Antibody variants against a bacterial anti-sigma factor antagonist

Target, a bacterial anti-sigma factor antagonist: MAVVGRLDAAQAPAAQTFLDRLSGPVVLDCTRLDYISSAGLGVLLKTQKRLMANAGRLRLRGVSRHVRDILVYSGFDQIIEIEAAP

Starting antibody Fv, numbered sequentially along each chain: VH: EVQLLESGGGLVQPGGSLRLSCAASGFTFSTYAMSWVRQAPGKGLEWVSSITGSGGSTYYADSVKGRFTISRDNSKNTLYLQMNSLRAEDTAVYYCARASRPHLVSPGLAVVWGQGTTVTVSS VL: QAVLTQPASLSASPGASASLTCTLRSGFDVGLASIYWYQQKPGSPPQYLLRYHSLLGKQQGSGVPSRFSGSKDASANAGILLISGLQSEDEADYYCMINTYDALVFGGGTKLTVL

The predicted pose of the binder on its target:
């Protein structure tokens, strides 16, 4: 599953609707993700809580340095696994 | 039971060196980021350094860059802090601390703490 | 300029509530940050209390009573540790911390006295 461009307040509802259809372990390909806002973080958090309630989990792959710093500052790295760079 | 035990503190003259150790048990050491946090007498907490579980990334406070080196030996479940060019302001209790969860890609959180080892830098 | 500012001391009565503030310097947005809280009693190492980002993004430390909770005051750019039902054992130093990725940054600490 790939996320492209910006995960901001404008994109959050569509992203949530799409992610709500997924089950089991989910890996998000973030290699083309340029930005994430508080609304985007909320999408990821709700998705993670739902997946974990059903024996799944969310993992983020290919996270840029800029997005990674946002995830760490917000404490989302404590909740959602970020794959180490190869 | 998770345990962290620091050692290697002592009295040293300015310009001297010490190596601190932290023996870890009760968890899979190699997957957890580790940190050193210090506290000068009567003062607050100051983060010193962190290292990822694999040892692939290290982080340092500006006050210690170039003088201190964090390292780990995952075969011995031991964290180290090599302290060179010591100054009076490095006098503190040094705590070893473990991150909240395995596989963090950033400086580790100080969630589980050891009891500390005291370093005194004095003429 | 300190990144995190905490009042040096605070007093409150047993059974009352105490609100401990942790103000972020201009340039840091409390709304985006996760604020970590620690308790330290004399002669002991610090103990992790909780992390607070938002109602969905919070975590209580192991064994930490529910009377300890986190919140934020966006208008003051501050994190808040609320301790309700104060007990004499809550008398301690309290530190806030943020993770800026390159560093863990602690506040200067607040000494809470329960009178």
């Amino acid at each position: 599953m790939a996320v492209v461009g910006r995960l901001d307040a404008a994109q959050a509802p569509a992203a949530q609707t799409f992610l709500d259809r997924l089950s089991g372990p989910v890996v998000l390909d973030c290699t083309r993700l340029d930005y994430i806002s508080s609304a985007g973080l909320g999408v990821l958090l709700k998705t993670q809580k739902r997946l974990m309630a059903n024996a799944g989990r969310l993992r983020l792959r290919g996270v840029s340095r800029h997005v990674r710093d946002i995830l760490v500052y917000s404490g989302f790295d404590q909740i959602i696994e970020i794959e180490a760079a190869p | 039971e998770v345990q962290l035990l620091e050692s290697g503190g002592g009295l040293v003259q300015p310009g001297g060196s010490l190596r601190l150790s932290c023996a870890a048990s009760g968890f899979t050491f190699s997957t957890y980021a580790m940190s050193w946090v210090r506290q000068a007498p009567g003062k607050g907490l100051e983060w010193v350094s962190s290292i990822t579980g694999s040892g692939g990334s290290t982080y340092y406070a500006d006050s210690v860059k170039g003088r201190f080196t964090i390292s780990r030996d995952n075969s011995k479940n031991t964290l180290y802090l090599q302290m060179n060019s010591l100054r009076a302001e490095d006098t503190a209790v040094y705590y070893c601390a473990r991150a909240s969860r395995p596989h963090l890609v950033s400086p580790g959180l100080a969630v589980v703490w050891g009891q500390g080892t005291t370093v005194t830098v004095s003429s | 300029q300190a990144v995190l500012t905490q009042p040096a001391s605070l007093s409150a009565s047993p059974g009352a509530s105490a609100s401990l503030t942790c103000t972020l310097r201009s340039g840091f947005d409390v709304g985006l940050a996760s604020i970590y809280w620690y308790q330290q009693k004399p002669g002991s190492p610090p103990q992790y209390l909780l992390r607070y980002h938002s109602l969905l993004g919070k975590q209580q430390g192991s064994g930490v009573p529910s009377r300890f909770s986190g919140s934020k005051d966006a208008s003051a750019n501050a994190g808040i540790l609320l301790i309700s039902g104060l007990q004499s054992e809550d008398e301690a130093d309290y530190y806030c911390m943020i993770n800026t990725y390159d560093a863990l940054v602690f506040g200067g600490g607040t000494k809470l006295t329960v009178l």

All structures and binding outcomes here are computed predictions, not laboratory measurements.

1. Q: What does heavy-chain S106L, in CDR-H3, do to the starting design? A: Predicted affinity falls. The serine rests against target V72 and hydrogen-bonds to target D77, a bond that a leucine side chain cannot make. That loss may matter, but the mutant cannot be placed reliably on the target, so its contacts are unknown. The starting design remains the parent.

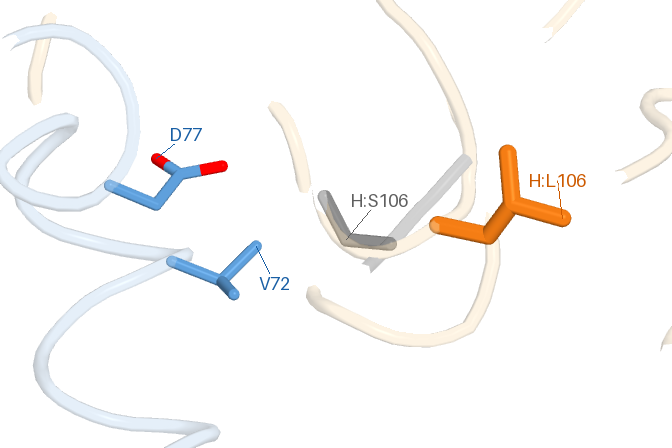
Heavy-chain S106L is shown with the old side chain in gray, the new one in orange, and target V72 and D77 in blue. Throughout, dashed lines are the polar contacts of just the one model drawn; the discussion ignores those that don't recur across predictions.

2. Q: How does light-chain Y101S, in CDR-L3, fare? A: It far outperforms the parent in silico. Tyrosine lies against target R68, D69 and V72, whereas serine hydrogen-bonds to R68 and D69 while still touching D69 and V72. A small hydroxyl side chain seems to suit this charged patch, enough to outweigh contacts lost elsewhere with target S74, Q78 and I79. This design becomes the parent.

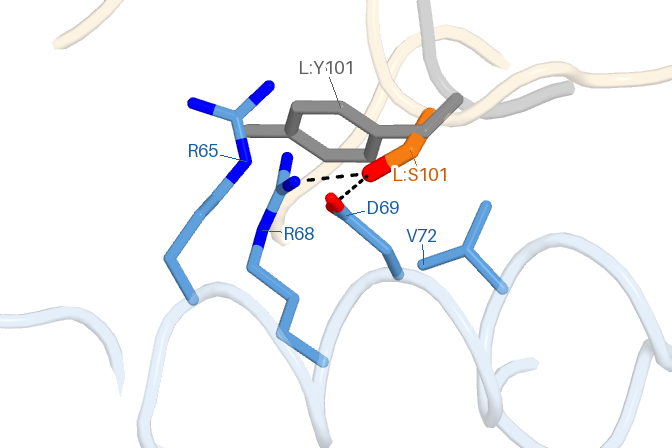
Light-chain Y101S is shown with target R65, R68, D69 and V72.

3. Q: What follows from heavy-chain L109P, in CDR-H3? A: The design is predicted to bind better. In the current parent the leucine has no lasting contact with the target, while proline sits against target Q78. Light-chain S34 also regains a hydrogen bond to the backbone of target S74. Proline restricts the backbone and may steady the loop in a useful shape. The mutation is carried forward.

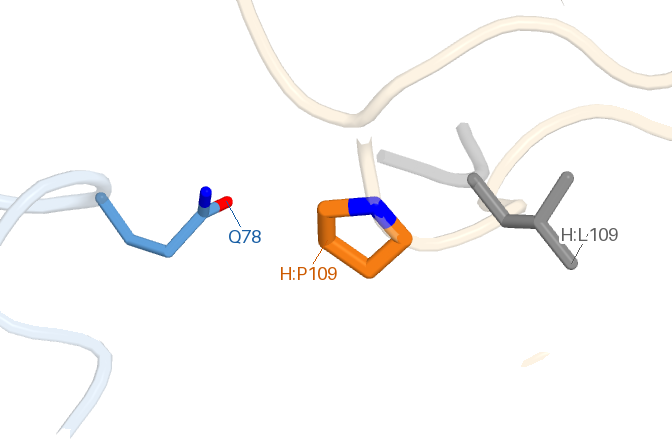
Heavy-chain L109P appears beside target Q78.

4. Q: What happens with light-chain L32N, in CDR-L1? A: Predicted affinity falls sharply. Leucine presses against target Y73, but asparagine finds no steady partner. The antibody shifts on the target, losing the hydrogen bond from light-chain S34 to target S74 and the contact of light-chain H53 with target F76. A nonpolar side chain against that tyrosine probably helps anchor the pose. The parent keeps its leucine.

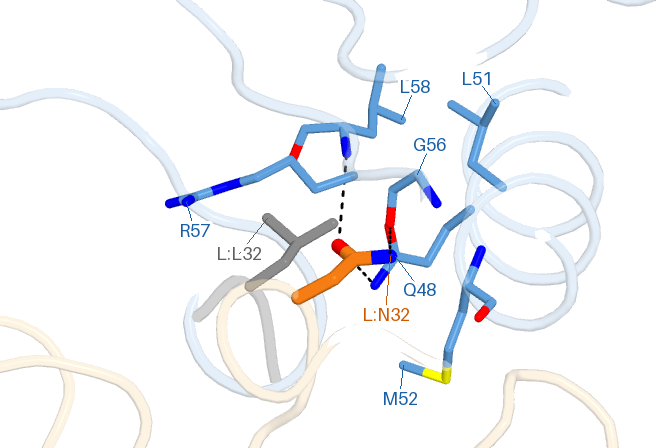
Light-chain L32N is shown with the old binder laid onto the new pose, along with target Q48, L51, M52, G56, R57 and L58.

5. Q: How does heavy-chain S100T, in CDR-H3, compare with the parent? A: Predicted affinity is about the same. Serine and threonine both hydrogen-bond to target Q78, though heavy-chain L104 loses touch with target D77 in the mutant. The shared hydroxyl appears to do the work, with no evident benefit from the extra methyl group. The parent is unchanged.

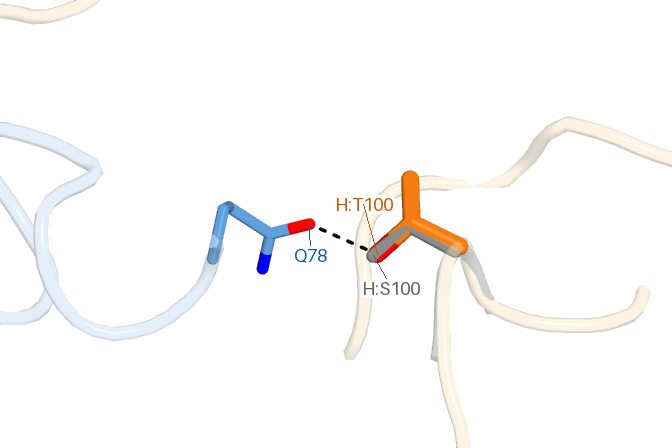
Heavy-chain S100T is drawn with target Q78.

6. Q: What is the effect of light-chain S101I, in CDR-L3? A: The design is predicted to bind far worse. Isoleucine touches target D69 but gives up serine's hydrogen bonds to target R68 and D69 and its contact with target V72. Contacts gained elsewhere with target Q78 and I79 do not compensate. The likely problem is a hydrocarbon side chain facing charged groups that favor polar partners. Serine stays.

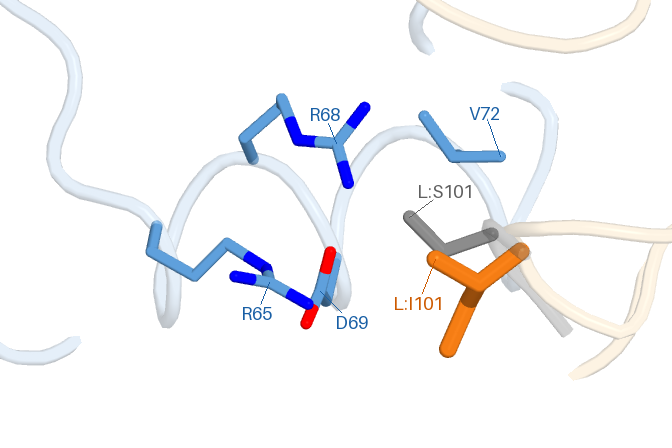
Light-chain S101I appears with target R65, R68, D69 and V72.

7. Q: Where does light-chain H53S, in CDR-L2, take the design? A: Predicted affinity rises greatly. Histidine lies against target S74 and F76, while serine only grazes S74. The gains are nearby: light-chain L55 now reaches target S38 and L41, and light-chain S34 settles against target S74. Some contacts with target R68, V72 and Y73 disappear, but the smaller side chain plausibly lets its neighbors fit more closely. This design is the new parent.

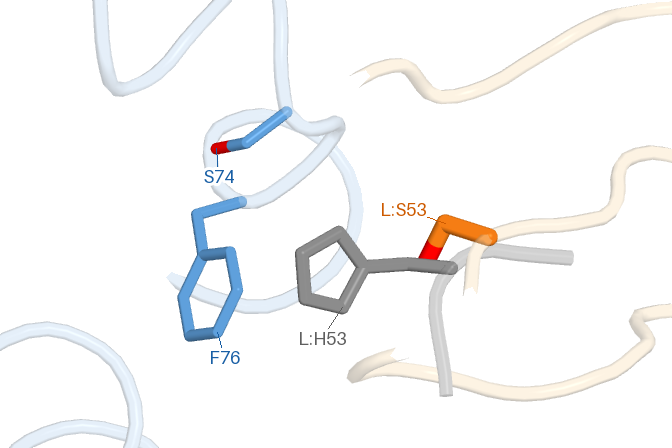
Light-chain H53S is shown beside target S74 and F76.

8. Q: And light-chain S53L, at the same position? A: It underperforms the parent in silico by a wide margin. Leucine reaches target F76, and heavy-chain contacts with target R68 and V72 return. However, light-chain L55 leaves target S38 and L41, and light-chain S34 no longer rests on target S74. Histidine and leucine thus share a pattern, suggesting that bulk here costs the neighbors more than it contributes. Serine is retained.

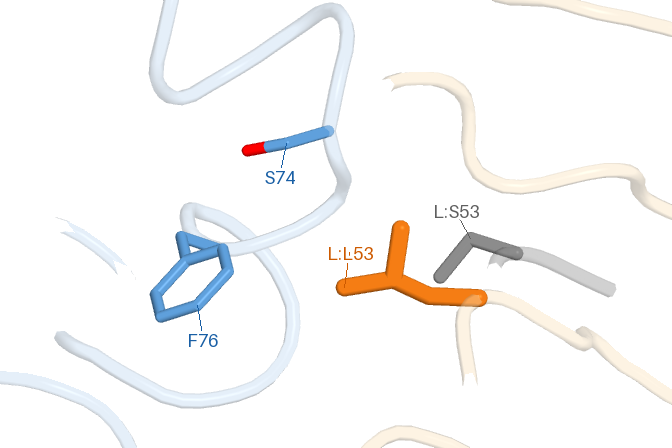
Light-chain S53L is shown beside target S74 and F76.

9. Q: What comes of light-chain A33F, in CDR-L1? A: The mutant is predicted to bind worse. Alanine and phenylalanine both touch target Y73, but the contacts around that tyrosine change. It gains one with light-chain S101, yet loses its contact with light-chain L32 and its hydrogen bond to the backbone of light-chain D29. The large ring may disturb how the loop cradles it. The parent keeps alanine.

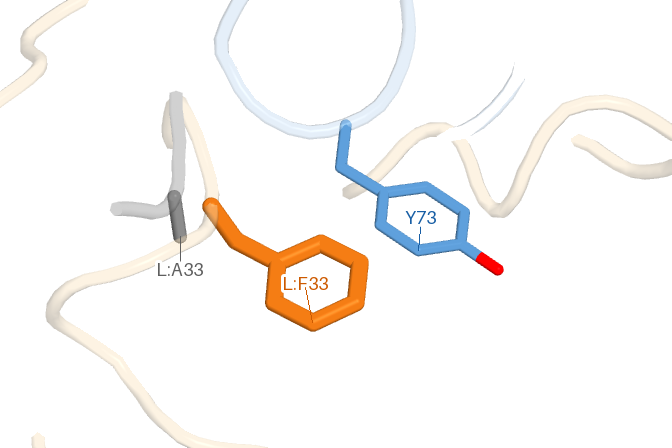
Light-chain A33F is drawn with target Y73.

10. Q: How does the design respond to light-chain S34H, also in CDR-L1? A: There is a large fall in predicted affinity. Histidine keeps serine's backbone-to-backbone hydrogen bond with target Y73 and its contact with target S74, and adds target G75. Elsewhere, despite gains at target Y73 and Q78, light-chain S101 loses its hydrogen bond to target R68. Accommodating the ring may pull that part of the interface out of alignment. The mutation is dropped.

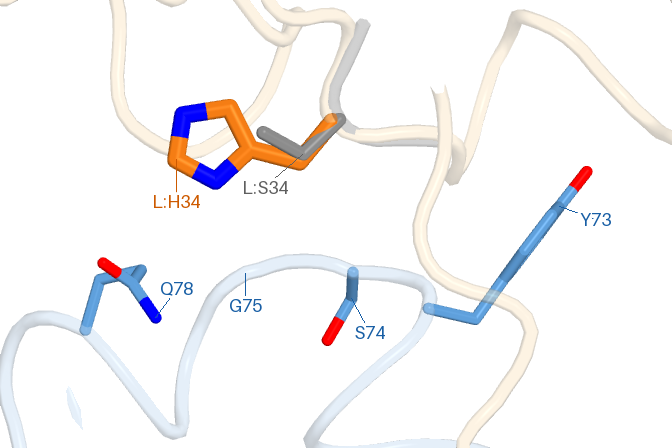
Light-chain S34H appears with target Y73, S74, G75 and Q78.

11. Q: What about light-chain S34Q? A: This design is predicted to bind much worse than the parent. The backbone bond to target Y73 survives, but glutamine lies against target G75 instead of S74. The heavy chain gains contacts, while the light chain loses some with target Q78 and I79. As with histidine, the bond between light-chain S101 and target R68 is lost, which suggests that a larger residue here has costs at a distance. The parent stands.

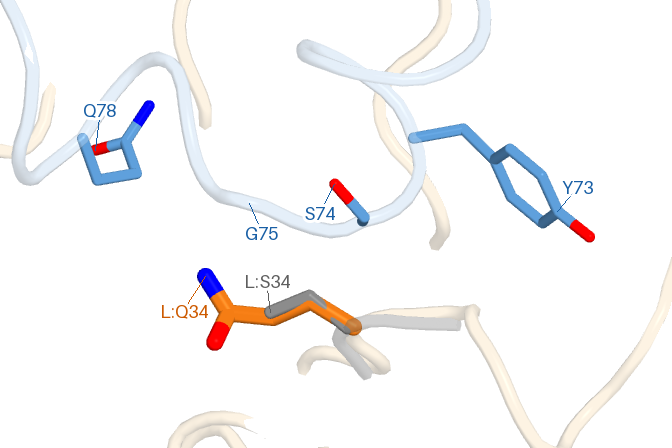
Light-chain S34Q appears with target Y73, S74, G75 and Q78.

12. Q: What does heavy-chain S100F do in CDR-H3? A: It underperforms in silico. Phenylalanine touches target Q78 but cannot replace serine's hydrogen bond to it. Heavy-chain contacts form with target R68 and V72, but light-chain R51 leaves target Q78 and light-chain D102 loses its salt bridge to target R68. Since threonine is tolerated, a small hydroxyl side chain seems to be what this position favors. Serine remains.

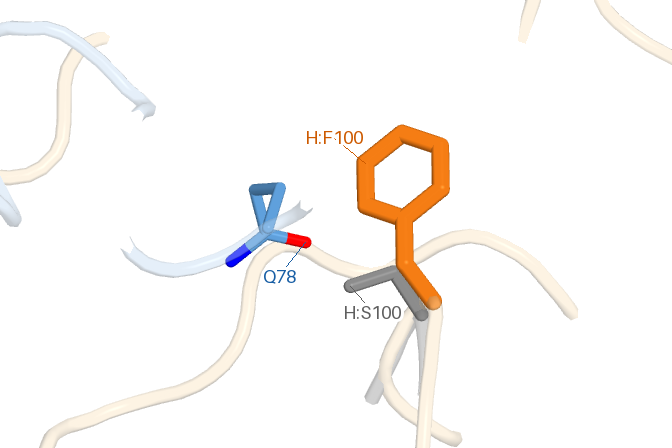
Heavy-chain S100F is drawn with target Q78.

13. Q: How does light-chain S101I fare now that the parent carries light-chain H53S? A: Predicted affinity falls. This time isoleucine lies against target R65, R68 and D69, but serine's hydrogen bonds are again missing, and the salt bridge from light-chain D102 to target R68 is lost too. In both backgrounds, touching these charged residues appears to be a poor substitute for bonding with them. The mutation is not kept.

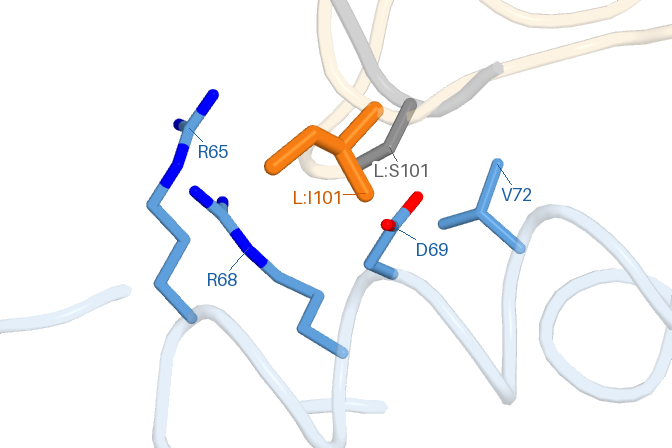
Light-chain S101I is shown with target R65, R68, D69 and V72.

14. Q: What is the result of light-chain L56Y, in CDR-L2? A: The design is predicted to bind worse. Leucine nestles among target L45, G75, F76 and I79, and tyrosine retains only L45 and I79 of these. Contacts gained elsewhere with target R68 and Y73 do not make up the difference. A branched aliphatic side chain probably fits this nonpolar patch better than a long, flat ring with a polar tip. Leucine stays.

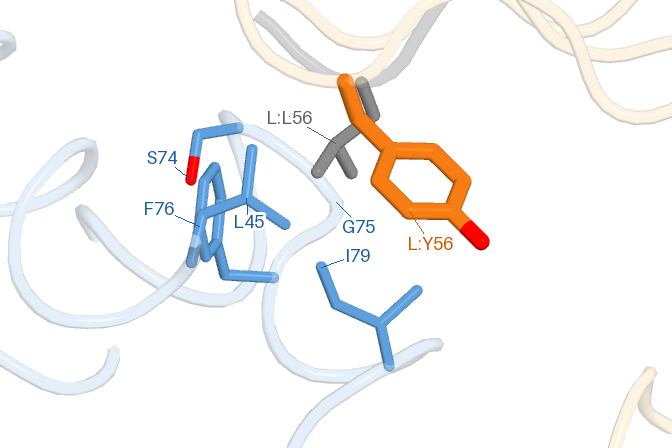
Light-chain L56Y appears with target L45, S74, G75, F76 and I79.

15. Q: How does light-chain L55M, next door in CDR-L2, compare? A: It is roughly level with the parent in silico. Methionine keeps leucine's contacts with target L41 and F76, though not the one with target S38. Covering the two hydrophobic residues seems to be the main job here, and either side chain can do it. The parent is retained.

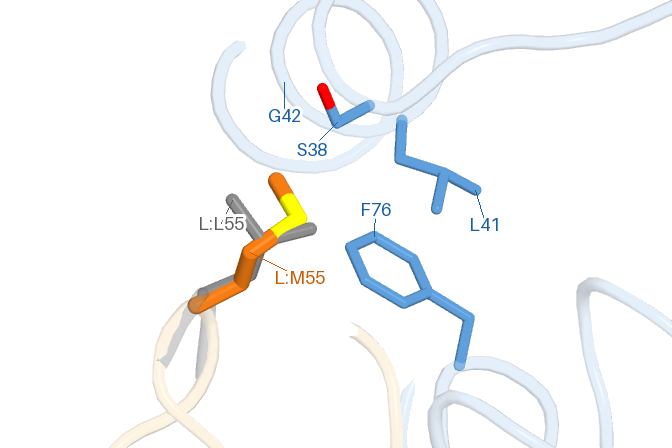
Light-chain L55M is drawn with target S38, L41, G42 and F76.

The best design overall is design 7, which combines light-chain Y101S, heavy-chain L109P and light-chain H53S. It is predicted to bind far better than the starting design, and its interface is modelled with confidence.

Its sequence is: VH: EVQLLESGGGLVQPGGSLRLSCAASGFTFSTYAMSWVRQAPGKGLEWVSSITGSGGSTYYADSVKGRFTISRDNSKNTLYLQMNSLRAEDTAVYYCARASRPHLVSPGPAVVWGQGTTVTVSS VL: QAVLTQPASLSASPGASASLTCTLRSGFDVGLASIYWYQQKPGSPPQYLLRYSSLLGKQQGSGVPSRFSGSKDASANAGILLISGLQSEDEADYYCMINTSDALVFGGGTKLTVL

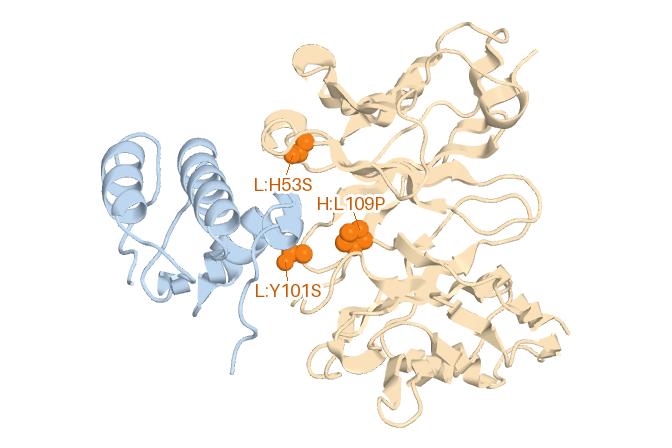
The whole final complex is shown with the target in pale blue, the binder in pale orange, and the side chains that differ from the start as orange spheres.

What, then, does this target want from a binder? At its charged helical patch of R65, R68 and D69, the predictions favor polar partners: a hydrogen-bonding serine at light-chain 101, with light-chain D102 forming salt bridges beside it. Over target L41, L45, F76 and I79, they favor medium-sized nonpolar side chains, with leucine or methionine at light-chain 55 and leucine at light-chain 56. A small serine at light-chain 53 appears to give that loop room to settle.

Around target Y73 and S74, the favored arrangement is nonpolar light-chain L32 followed by small light-chain A33 and S34. Near target Q78, it is serine or threonine at heavy-chain 100 and proline at heavy-chain 109.

The predictions argue against bulk at light-chain 33, 34 and 53, asparagine at light-chain 32 and tyrosine at light-chain 56. They also disfavor replacing the serines at heavy-chain 100, heavy-chain 106 or light-chain 101 with larger hydrophobic residues. On this target, a side chain that gains a contact of its own can still lower predicted affinity when its neighbors lose theirs.